The target was a bacterial fluoroacetyl-CoA-specific thioesterase-like domain-containing protein: MRPGLKVGLTVDMPARVERHMKPHLQGQVKHPLYATWAMVYHMETVSRMLLAPYLEAHEEAVGGGVLVKHLRPARVGAPLHVVARLVRVRGGRVYTRTEVHSRGRKLGEGSVLQVVMTRSRFAKLLKEAR

The starting binder was an antibody Fv, made of VH and VL: VH: QVQLQESGPGLVKPSETLSLTCTVSGFGNRISFMHWVRQAPGKGLEWLGVIFVPGETKYNTPFTSRLTISVDTSKNQFSLKLSSVTAADTAVYYCALNRDFYFAHWGQGTLVTVSS VL: EIVLTQSPDFQSVTPKEKVTITCRASQSVLEDLHWYQQKPDQSPKLLIKHANQLDSGIPSRFSGSGSGTDFTLTINSLEAEDAATYYCQQQYGSPATFGQGTKLEIK

Structure prediction before any mutation:
């Protein structure tokens, strides 16, 4: 990883609750509300934005885990402000704290783990995946 | 506090490329996106586009063929290029930041005049 | 594209008067309509966010209301320093758009 990936680094992005970002659960639920899976998607996206400029040409990063607390609902169409903060880097493991806000209210918080590896190791993992 | 400063040539000849830089200063975090907005003399505000780090862009439809927005994240520096300019491109150009889709932070603006 | 139409385009008003500026959106933007003040040779300044939320440091004589397609900026008891051009703005849809502006002149 390139230098400059320091604890305390923060990035953010705007997003919006799109119509498809509601719960589906194989058709069991059709609430017009911001789904937890979409919140996870937003948390992973902003965490990748934090890391991506520090990956070298021979490196790749994959998701290693997500913890999420969905604290408040939001409707489809709501504006979102998604934030990631770097809290730890150890042995190719990159940990971020994440938050999602809408109109000044926190909707959720979480943690994201990304795992940095060589592209050759990633290619081996792809071949082993079935 | 985040501070935004536009810079670049104040005069550009017709058919040439307008090139501006937005420098971000202040203590704190890396900026992950930047908008550009312009205002022709005596006219209203016109949104040009946005870049998201590391490089994804959205441009306002009239500008899609002429506009390039870019970023150098190591310098906290955003750039705008507008090709094939005419007198209609004479304006004050702003860089601006939004959260929750409103613009809370604006640069001072820089006037670019397109003239022979 | 969501078109924002302001009314009036221009208004000459006396100090201490109440002023109302309207903004109509061509389609619903929910509560996601924002207001700016711009004085000559200055950058726009955020006044109201999300239809009715006063930005920090903005005098309480400013207020906003509305939802959906119809929005209002109100200035109670106008002051001389309120002479400026006012813009509404949305980015509920893409692209972000601004109203054409309302110029207030104090007499």
């Amino acid at each position: 990883m390139r230098p400059g990936l320091k604890v305390g680094l923060t990035v953010d992005m705007p997003a919006r609750v799109e119509r498809h970002m509601k719960p589906h659960l194989q058709g069991q639920v059709k609430h017009p509300l911001y789904a937890t899976w979409a919140m996870v998607y937003h948390m992973e996206t902003v965490s990748r934005m934090l890391l991506a400029p520090y990956l070298e040409a021979h490196e790749e990063a994959v998701g290693g885990g997500v913890l999420v607390k969905h604290l408040r609902p939001a409707r489809v169409g709501a504006p979102l402000h998604v934030v990631a903060r770097l809290v730890r880097v150890r042995g190719g493991r990159v940990y971020t704290r994440t938050e999602v806000h809408s109109r000044g209210r926190k909707l959720g918080e979480g943690s994201v783990l990304q795992v940095v590896m060589t592209r050759s190791r990633f290619a081996k993992l792809l071949k082993e995946a079935r | 506090q985040v501070q935004l400063q536009e810079s670049g040539p104040g005069l550009v000849k017709p058919s040439e490329t307008l090139s501006l830089t937005c420098t971000v200063s202040g203590f704190g975090n890396r900026i992950s996106f930047m908008h550009w907005v312009r205002q022709a003399p005596g006219k209203g505000l016109e949104w040009l586009g946005v870049i998201f780090v590391p490089g994804e862009t959205k441009y306002n439809t009239p500008f899609t063929s002429r506009l390039t927005i870019s970023v150098d994240t190591s310098k906290n520096q955003f750039s705008l290029k507008l090709s094939s300019v005419t007198a209609a491109d004479t304006a004050v150009y702003y860089c601006a930041l939004n959260r929750d889709f409103y613009f809370a932070h604006w640069g001072q603006g820089t006037l670019v005049t397109v003239s022979s | 594209e969501i078109v924002l139409t302001q009314s009036p385009d221009f208004q000459s008003v006396t100090p201490k008067e109440k002023v109302t500026i309207t903004c109509r959106a061509s389609q619903s933007v929910l509560e996601d309509l924002h207001w700016y003040q711009q004085k000559p040779d200055q950058s726009p300044k955020l006044l109201i966010k999300h239809a009715n939320q006063l930005d920090s440091g903005i005098p309480s004589r400013f207020s906003g209301s509305g939802s959906g397609t119809d929005f209002t900026l109100t200035i109670n008891s106008l002051e001389a320093e309120d002479a400026a051009t006012y813009y509404c703005q949305q980015q509920y849809g893409s692209p972000a758009t601004f109203g054409q502006g309302t110029k207030l002149e104090i007499k």

The site centred on two target strands, Gly8 to Arg16 and Gly77 to Val83, flanked by the Arg103 loop and a helical patch from Met49 to Tyr54. Numbering is sequential along each chain, and binder residues are marked VH or VL. All structures and binding effects came from computational prediction, not measurement. Each step edited the working design, the best variant up to that point.

## Step 1: VH Phe33Pro

Carrying VH Phe33Pro, the Fv was predicted to bind far better than the start and became the working design. In CDR-H1, phenylalanine had rested against target Asp12, Met13 and Pro14, whereas proline only grazed this strand. Although three hydrogen bonds disappeared elsewhere, VH Asn29 paired its backbone with target Thr10, and VH Arg30 gained a salt bridge to target Asp12. Proline probably helped by shaping the loop.

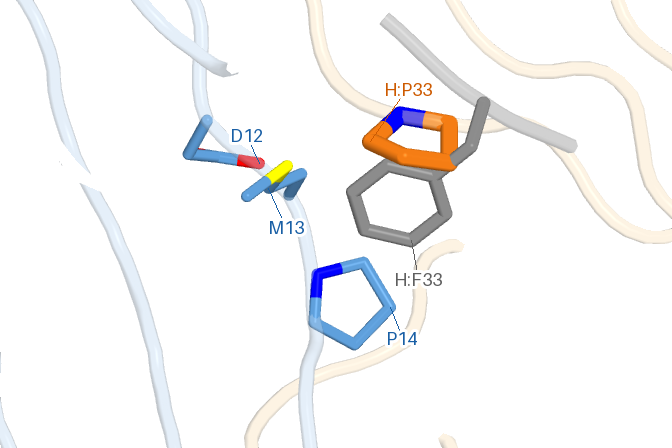
VH Phe33Pro beside target Asp12, Met13 and Pro14, with the old side chain gray, the new one orange and target residues blue. In every panel, a dashed line is a polar contact in that particular model; only those that persist from model to model count as bonds in the text.

## Step 2: VH Pro33Lys

Against the working design, VH Pro33Lys was predicted to make a far poorer binder. Proline's light contact with target Asp12 and Pro14 gave way to a complex that could not be modelled reliably. A flexible, charged residue may have unsettled the loop.

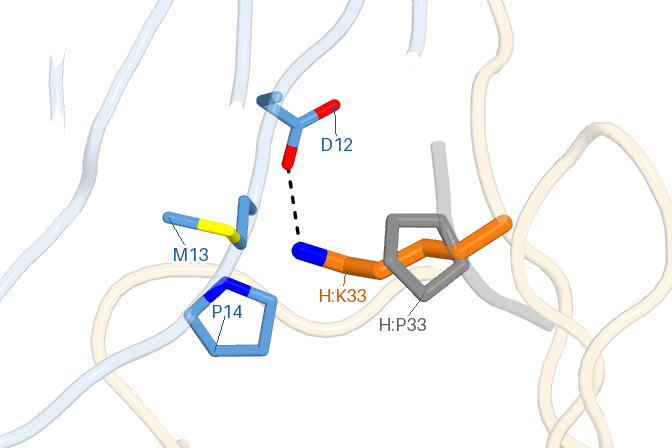
VH Pro33Lys near target Asp12, Met13 and Pro14.

## Step 3: VH Pro33Ala

VH Pro33Ala was assessed next, and its computed binding was much weaker than the working design's. Again, no dependable pose emerged. Since alanine is also small, proline's advantage seemed to lie in its backbone-restraining ring more than its size.

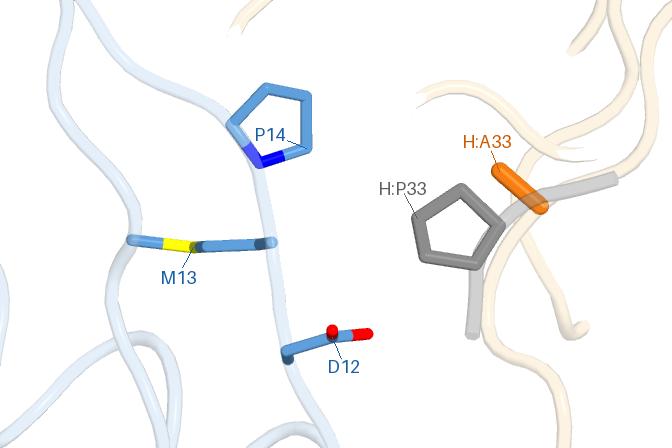
VH Pro33Ala near target Asp12, Met13 and Pro14.

## Step 4: VL Leu30Ser

The affinity of VL Leu30Ser was estimated to be close to the working design's. Leucine in CDR-L1 had leaned on target Gly77, while serine merely brushed target Arg103. That packing appeared dispensable, but with nothing gained, leucine stayed.

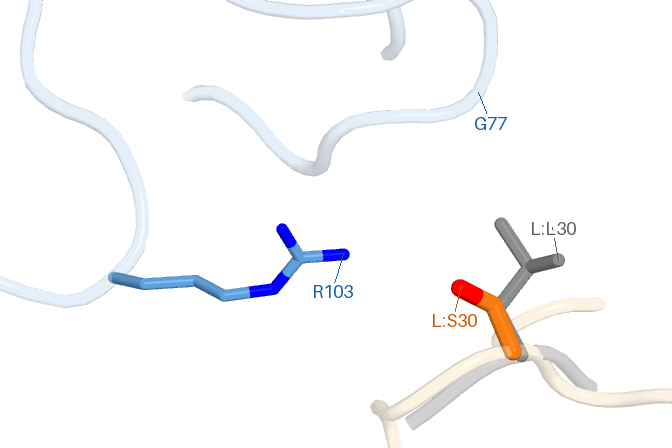
VL Leu30Ser with target Gly77 and Arg103.

## Step 5: VH Pro33Tyr/Phe101Trp

With VH Pro33Tyr/Phe101Trp, predicted affinity fell sharply. VH Phe101 in CDR-H3 had nestled among target Pro14, Ala15, Arg16 and Pro79, but the variant could not be placed with confidence. Losing proline might alone explain the drop, so tryptophan's effect remained unknown.

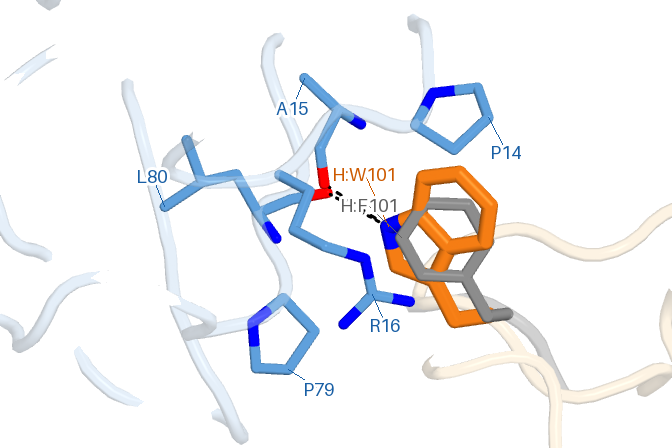
VH Phe101Trp among target Pro14, Ala15, Arg16, Pro79 and Leu80.

## Step 6: VH Asp100Glu

Carrying VH Asp100Glu, the Fv was expected to bind better, and the edit was kept. Both CDR-H3 acids hydrogen-bonded to the backbone of target Arg103, but glutamate also lay against target His81 and Ser102. Its extra methylene probably improved the fit while preserving the charge. Contact with target Pro79 also shifted from VL Asp32 to VL His50.

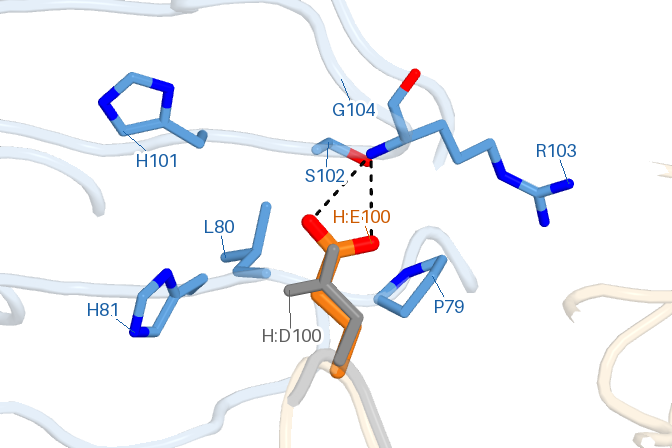
VH Asp100Glu beside target His81, Ser102, Arg103 and their neighbours.

## Step 7: VH Arg30Leu

Against the updated working design, VH Arg30Leu was predicted to leave a poorer binder. Leucine still touched target Thr10 but could form neither arginine's salt bridge to target Asp12 nor its hydrogen bond to target His81. New contacts from VH Asn29 and Ile31 apparently did not compensate.

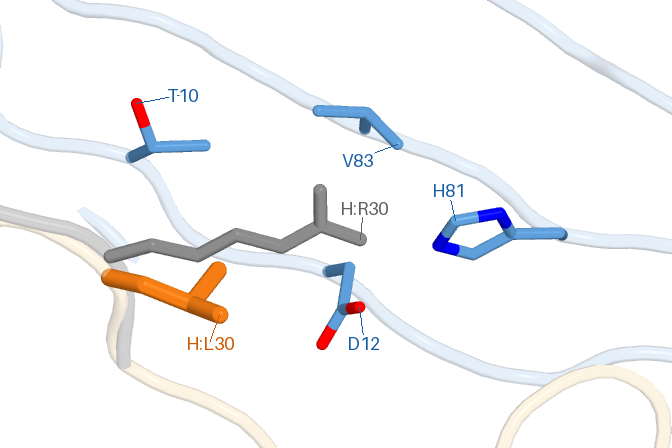
VH Arg30Leu with target Thr10, Asp12, His81 and Val83.

## Step 8: VH Pro54Ala

For VH Pro54Ala, modelled binding was on par with the working design, which stayed unchanged. This CDR-H2 position traded target Ala52 and Pro53 for target Met49, and VH Val53 also left target Pro53. The helical patch seemed to accept more than one nonpolar arrangement.

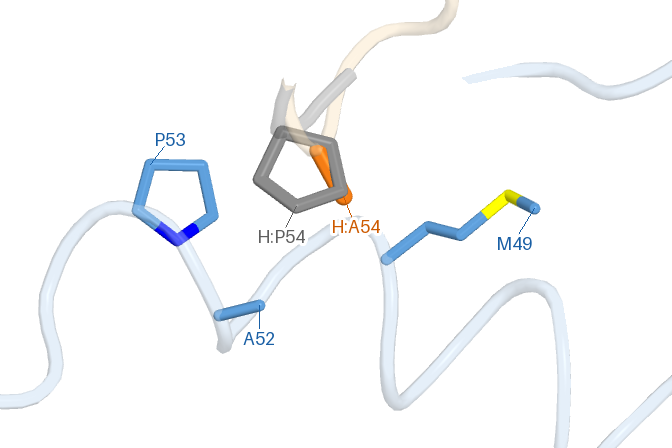
VH Pro54Ala beside target Met49, Ala52 and Pro53.

## Step 9: VH Arg99His

The estimated affinity of VH Arg99His was similar to the working design's. Histidine settled against target His81, which arginine had only skimmed. The closer contact brought no evident benefit, and arginine was retained.

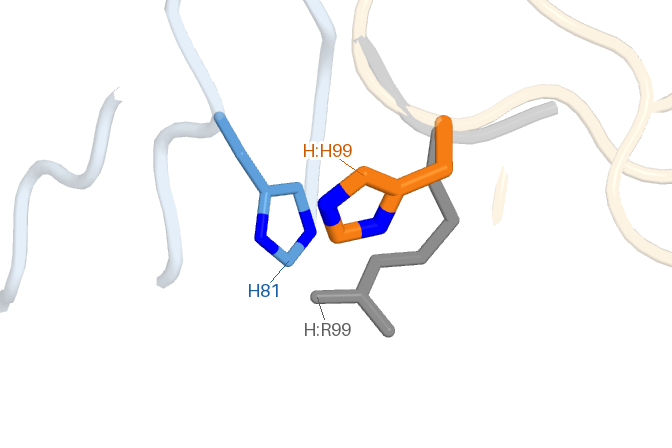
VH Arg99His next to target His81.

## Step 10: VH Ser32Tyr/Pro33Trp

With VH Ser32Tyr/Pro33Trp, computed affinity dropped far below the working design's. Tyrosine exchanged serine's hydrogen bond to target Asp12 for contacts with target Val11, Met49 and Pro53, while tryptophan covered target Asp12 to Pro14. However, VH Asn29 lost its backbone pairing and VH Arg30 its salt bridge. The large rings probably added contact at the expense of the loop's alignment.

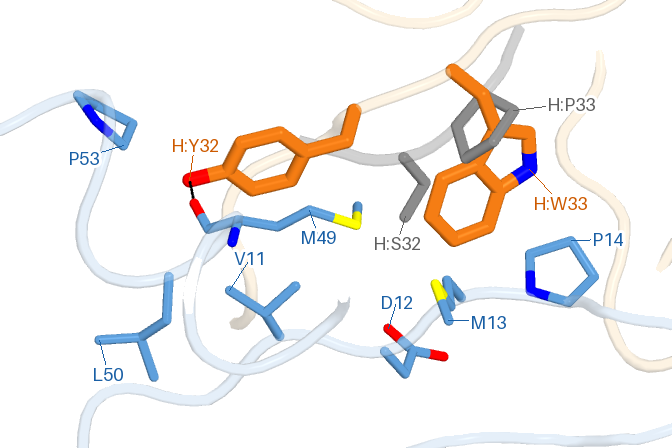
VH Ser32Tyr/Pro33Trp near target Val11 to Pro14, Met49 and Pro53, with the old binder laid onto the new pose.

## Step 11: VH Ser32Gly/Thr57Ile

Carrying VH Ser32Gly/Thr57Ile, the Fv was predicted to bind far worse. Glycine gave up serine's hydrogen bond to target Asp12 and may have loosened CDR-H1. Neither residue at VH 57 touched the target consistently, making glycine the likelier cause, though the edits were not separated.

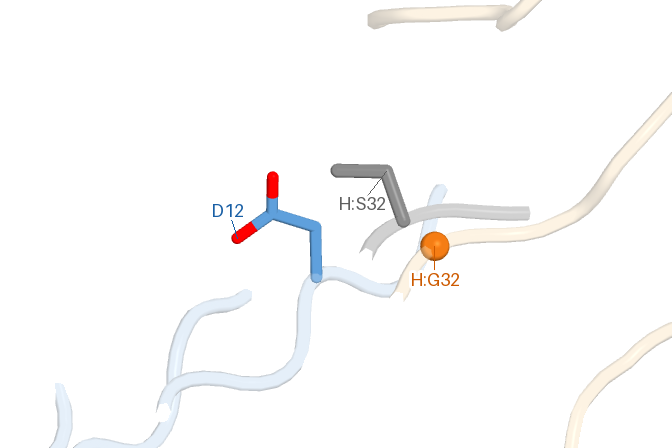
VH Ser32Gly next to target Asp12.

## Step 12: VH Ile31Trp/VL Asp32Ser

VH Ile31Trp/VL Asp32Ser was predicted to leave binding about unchanged and was not kept. Tryptophan retained the backbone hydrogen bond with target Thr10 and added one with target Asp12. Serine replaced salt bridges to target Arg16 and Arg103 with a hydrogen bond to the former. A gain and a loss may have cancelled, or both may have mattered little.

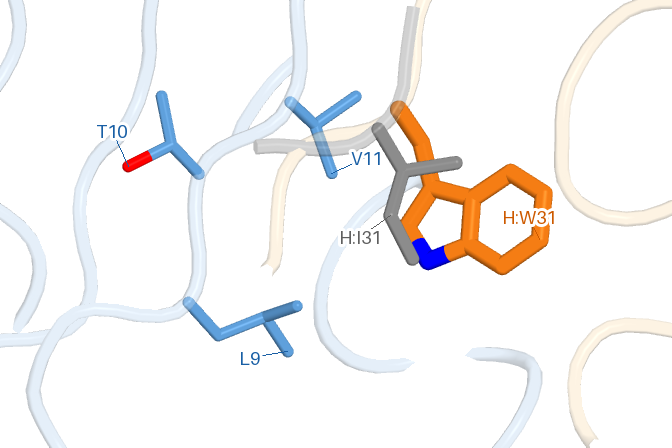
VH Ile31Trp along target Leu9, Thr10 and Val11.

## Step 13: VH Ile31Leu

When VH Ile31Leu was assessed, its computed binding matched the working design's, so isoleucine stayed. Leucine also added a backbone hydrogen bond with target Asp12 to the existing one with target Thr10. That extra bond alone thus seemed to offer little.

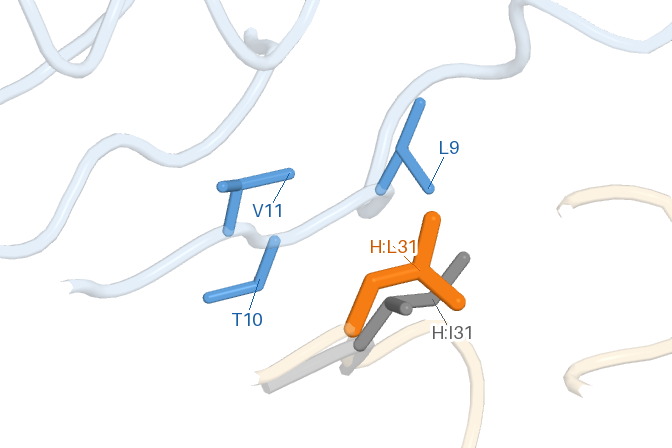
VH Ile31Leu along target Leu9, Thr10 and Val11.

## Step 14: VH Arg30Glu

The affinity of VH Arg30Glu was estimated to be far lower than the working design's. Contact with target Thr10 survived, but a negative charge now faced target Asp12. Repulsion would explain why glutamate fared worse than neutral leucine, even though VH Arg99 took up a salt bridge to that aspartate.

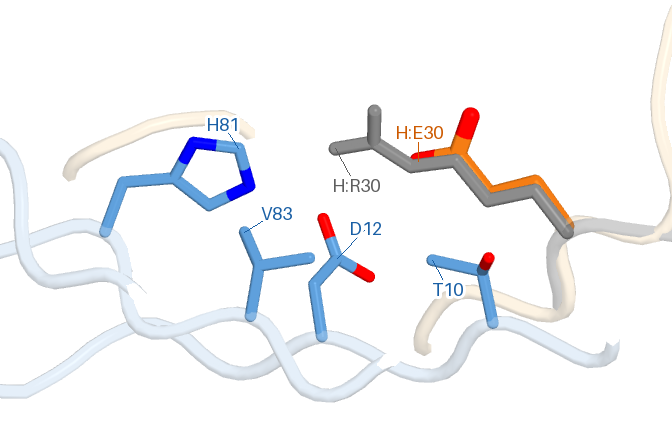
VH Arg30Glu with target Thr10, Asp12, His81 and Val83.

## Step 15: VH Val53Pro/VL Asp32Tyr

With VH Val53Pro/VL Asp32Tyr, predicted affinity decreased. Valine had rested on target Pro53, whereas its replacement scarcely reached target Met49. Tyrosine lay against target Gly77 and Pro79 but forfeited aspartate's salt bridges to target Arg16 and Arg103. Either edit could have been responsible.

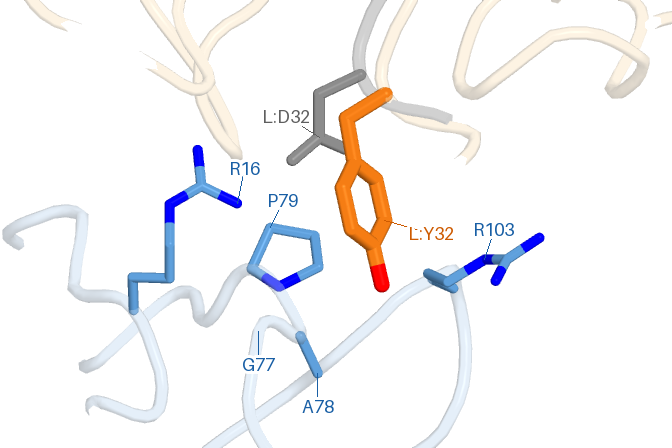
VL Asp32Tyr among target Arg16, Gly77, Ala78, Pro79 and Arg103.

## Step 16: VH Ile31Arg/VL Leu30Gln

Carrying VH Ile31Arg/VL Leu30Gln, the Fv was modelled as binding better, and both edits entered the working design. Glutamine kept leucine's contact with target Gly77 and added a hydrogen bond to the backbone of target Val76. Arginine paired its backbone with target Thr10 and Asp12, and neighbouring CDR-H1 residues packed more closely, although VH Arg30 lost its bond to target His81. The same pairing had not helped in step 13, so glutamine's polar reach was a plausible contributor, but neither edit was tested alone.

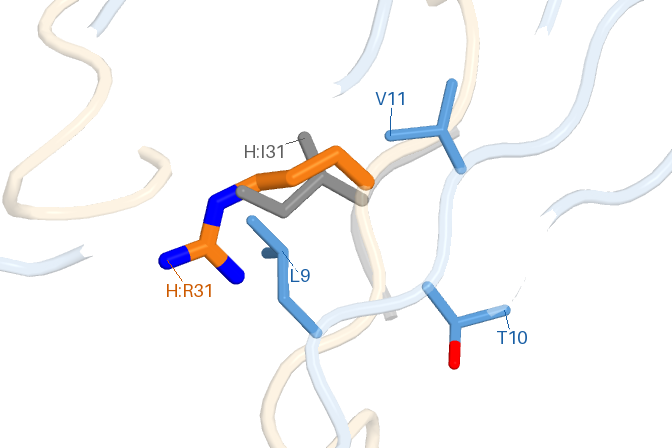
VH Ile31Arg along target Leu9, Thr10 and Val11.

## Step 17: VL Tyr92Phe

Against this working design, VL Tyr92Phe was predicted to give a comparable binder and was not adopted. Phenylalanine preserved this CDR-L3 position's packing and backbone hydrogen bond with target Arg16 and also touched target Gly77. Tyrosine's hydroxyl appeared unnecessary.

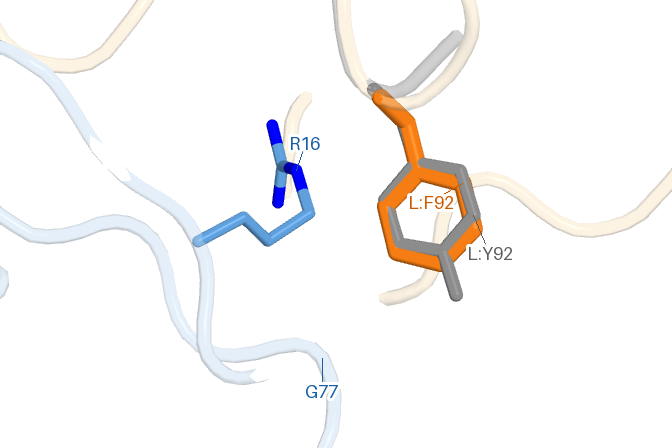
VL Tyr92Phe beside target Arg16 and Gly77.

## The final design

The best design combined VH Ile31Arg/Phe33Pro/Asp100Glu with VL Leu30Gln and was predicted to bind far better than the start, with a confidently modelled interface: VH: QVQLQESGPGLVKPSETLSLTCTVSGFGNRRSPMHWVRQAPGKGLEWLGVIFVPGETKYNTPFTSRLTISVDTSKNQFSLKLSSVTAADTAVYYCALNREFYFAHWGQGTLVTVSS VL: EIVLTQSPDFQSVTPKEKVTITCRASQSVQEDLHWYQQKPDQSPKLLIKHANQLDSGIPSRFSGSGSGTDFTLTINSLEAEDAATYYCQQQYGSPATFGQGTKLEIK

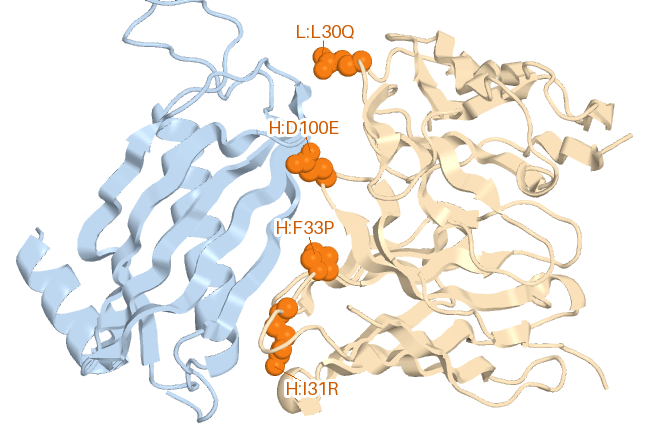
The final complex, with the target pale blue, the binder pale orange and side chains that differ from the start as orange spheres.

Above all, the predictions favored a CDR-H1 aligned with the target strand from Thr10 to Pro14. That meant proline at VH 33, a positive arginine at VH 30 facing target Asp12, and probably a small hydrogen-bonding serine at VH 32. VH 31 bonded through its backbone and accepted varied side chains.

In CDR-H3, the models preferred the longer acid, glutamate, at VH 100, beside an aromatic VH Phe101 spanning both central strands. In the best design, acidic VL Glu31 and Asp32 met target Arg103, with the aspartate also reaching target Arg16, while polar VL Gln30 bonded to the target backbone. Either tyrosine or phenylalanine served at VL 92.

The predictions argued against replacing VH Pro33, putting an acid at VH 30, or crowding VH 32 and 33 with large rings. On this target, added contact seemed to count for less than preserving the loop's shape and its charge pairing.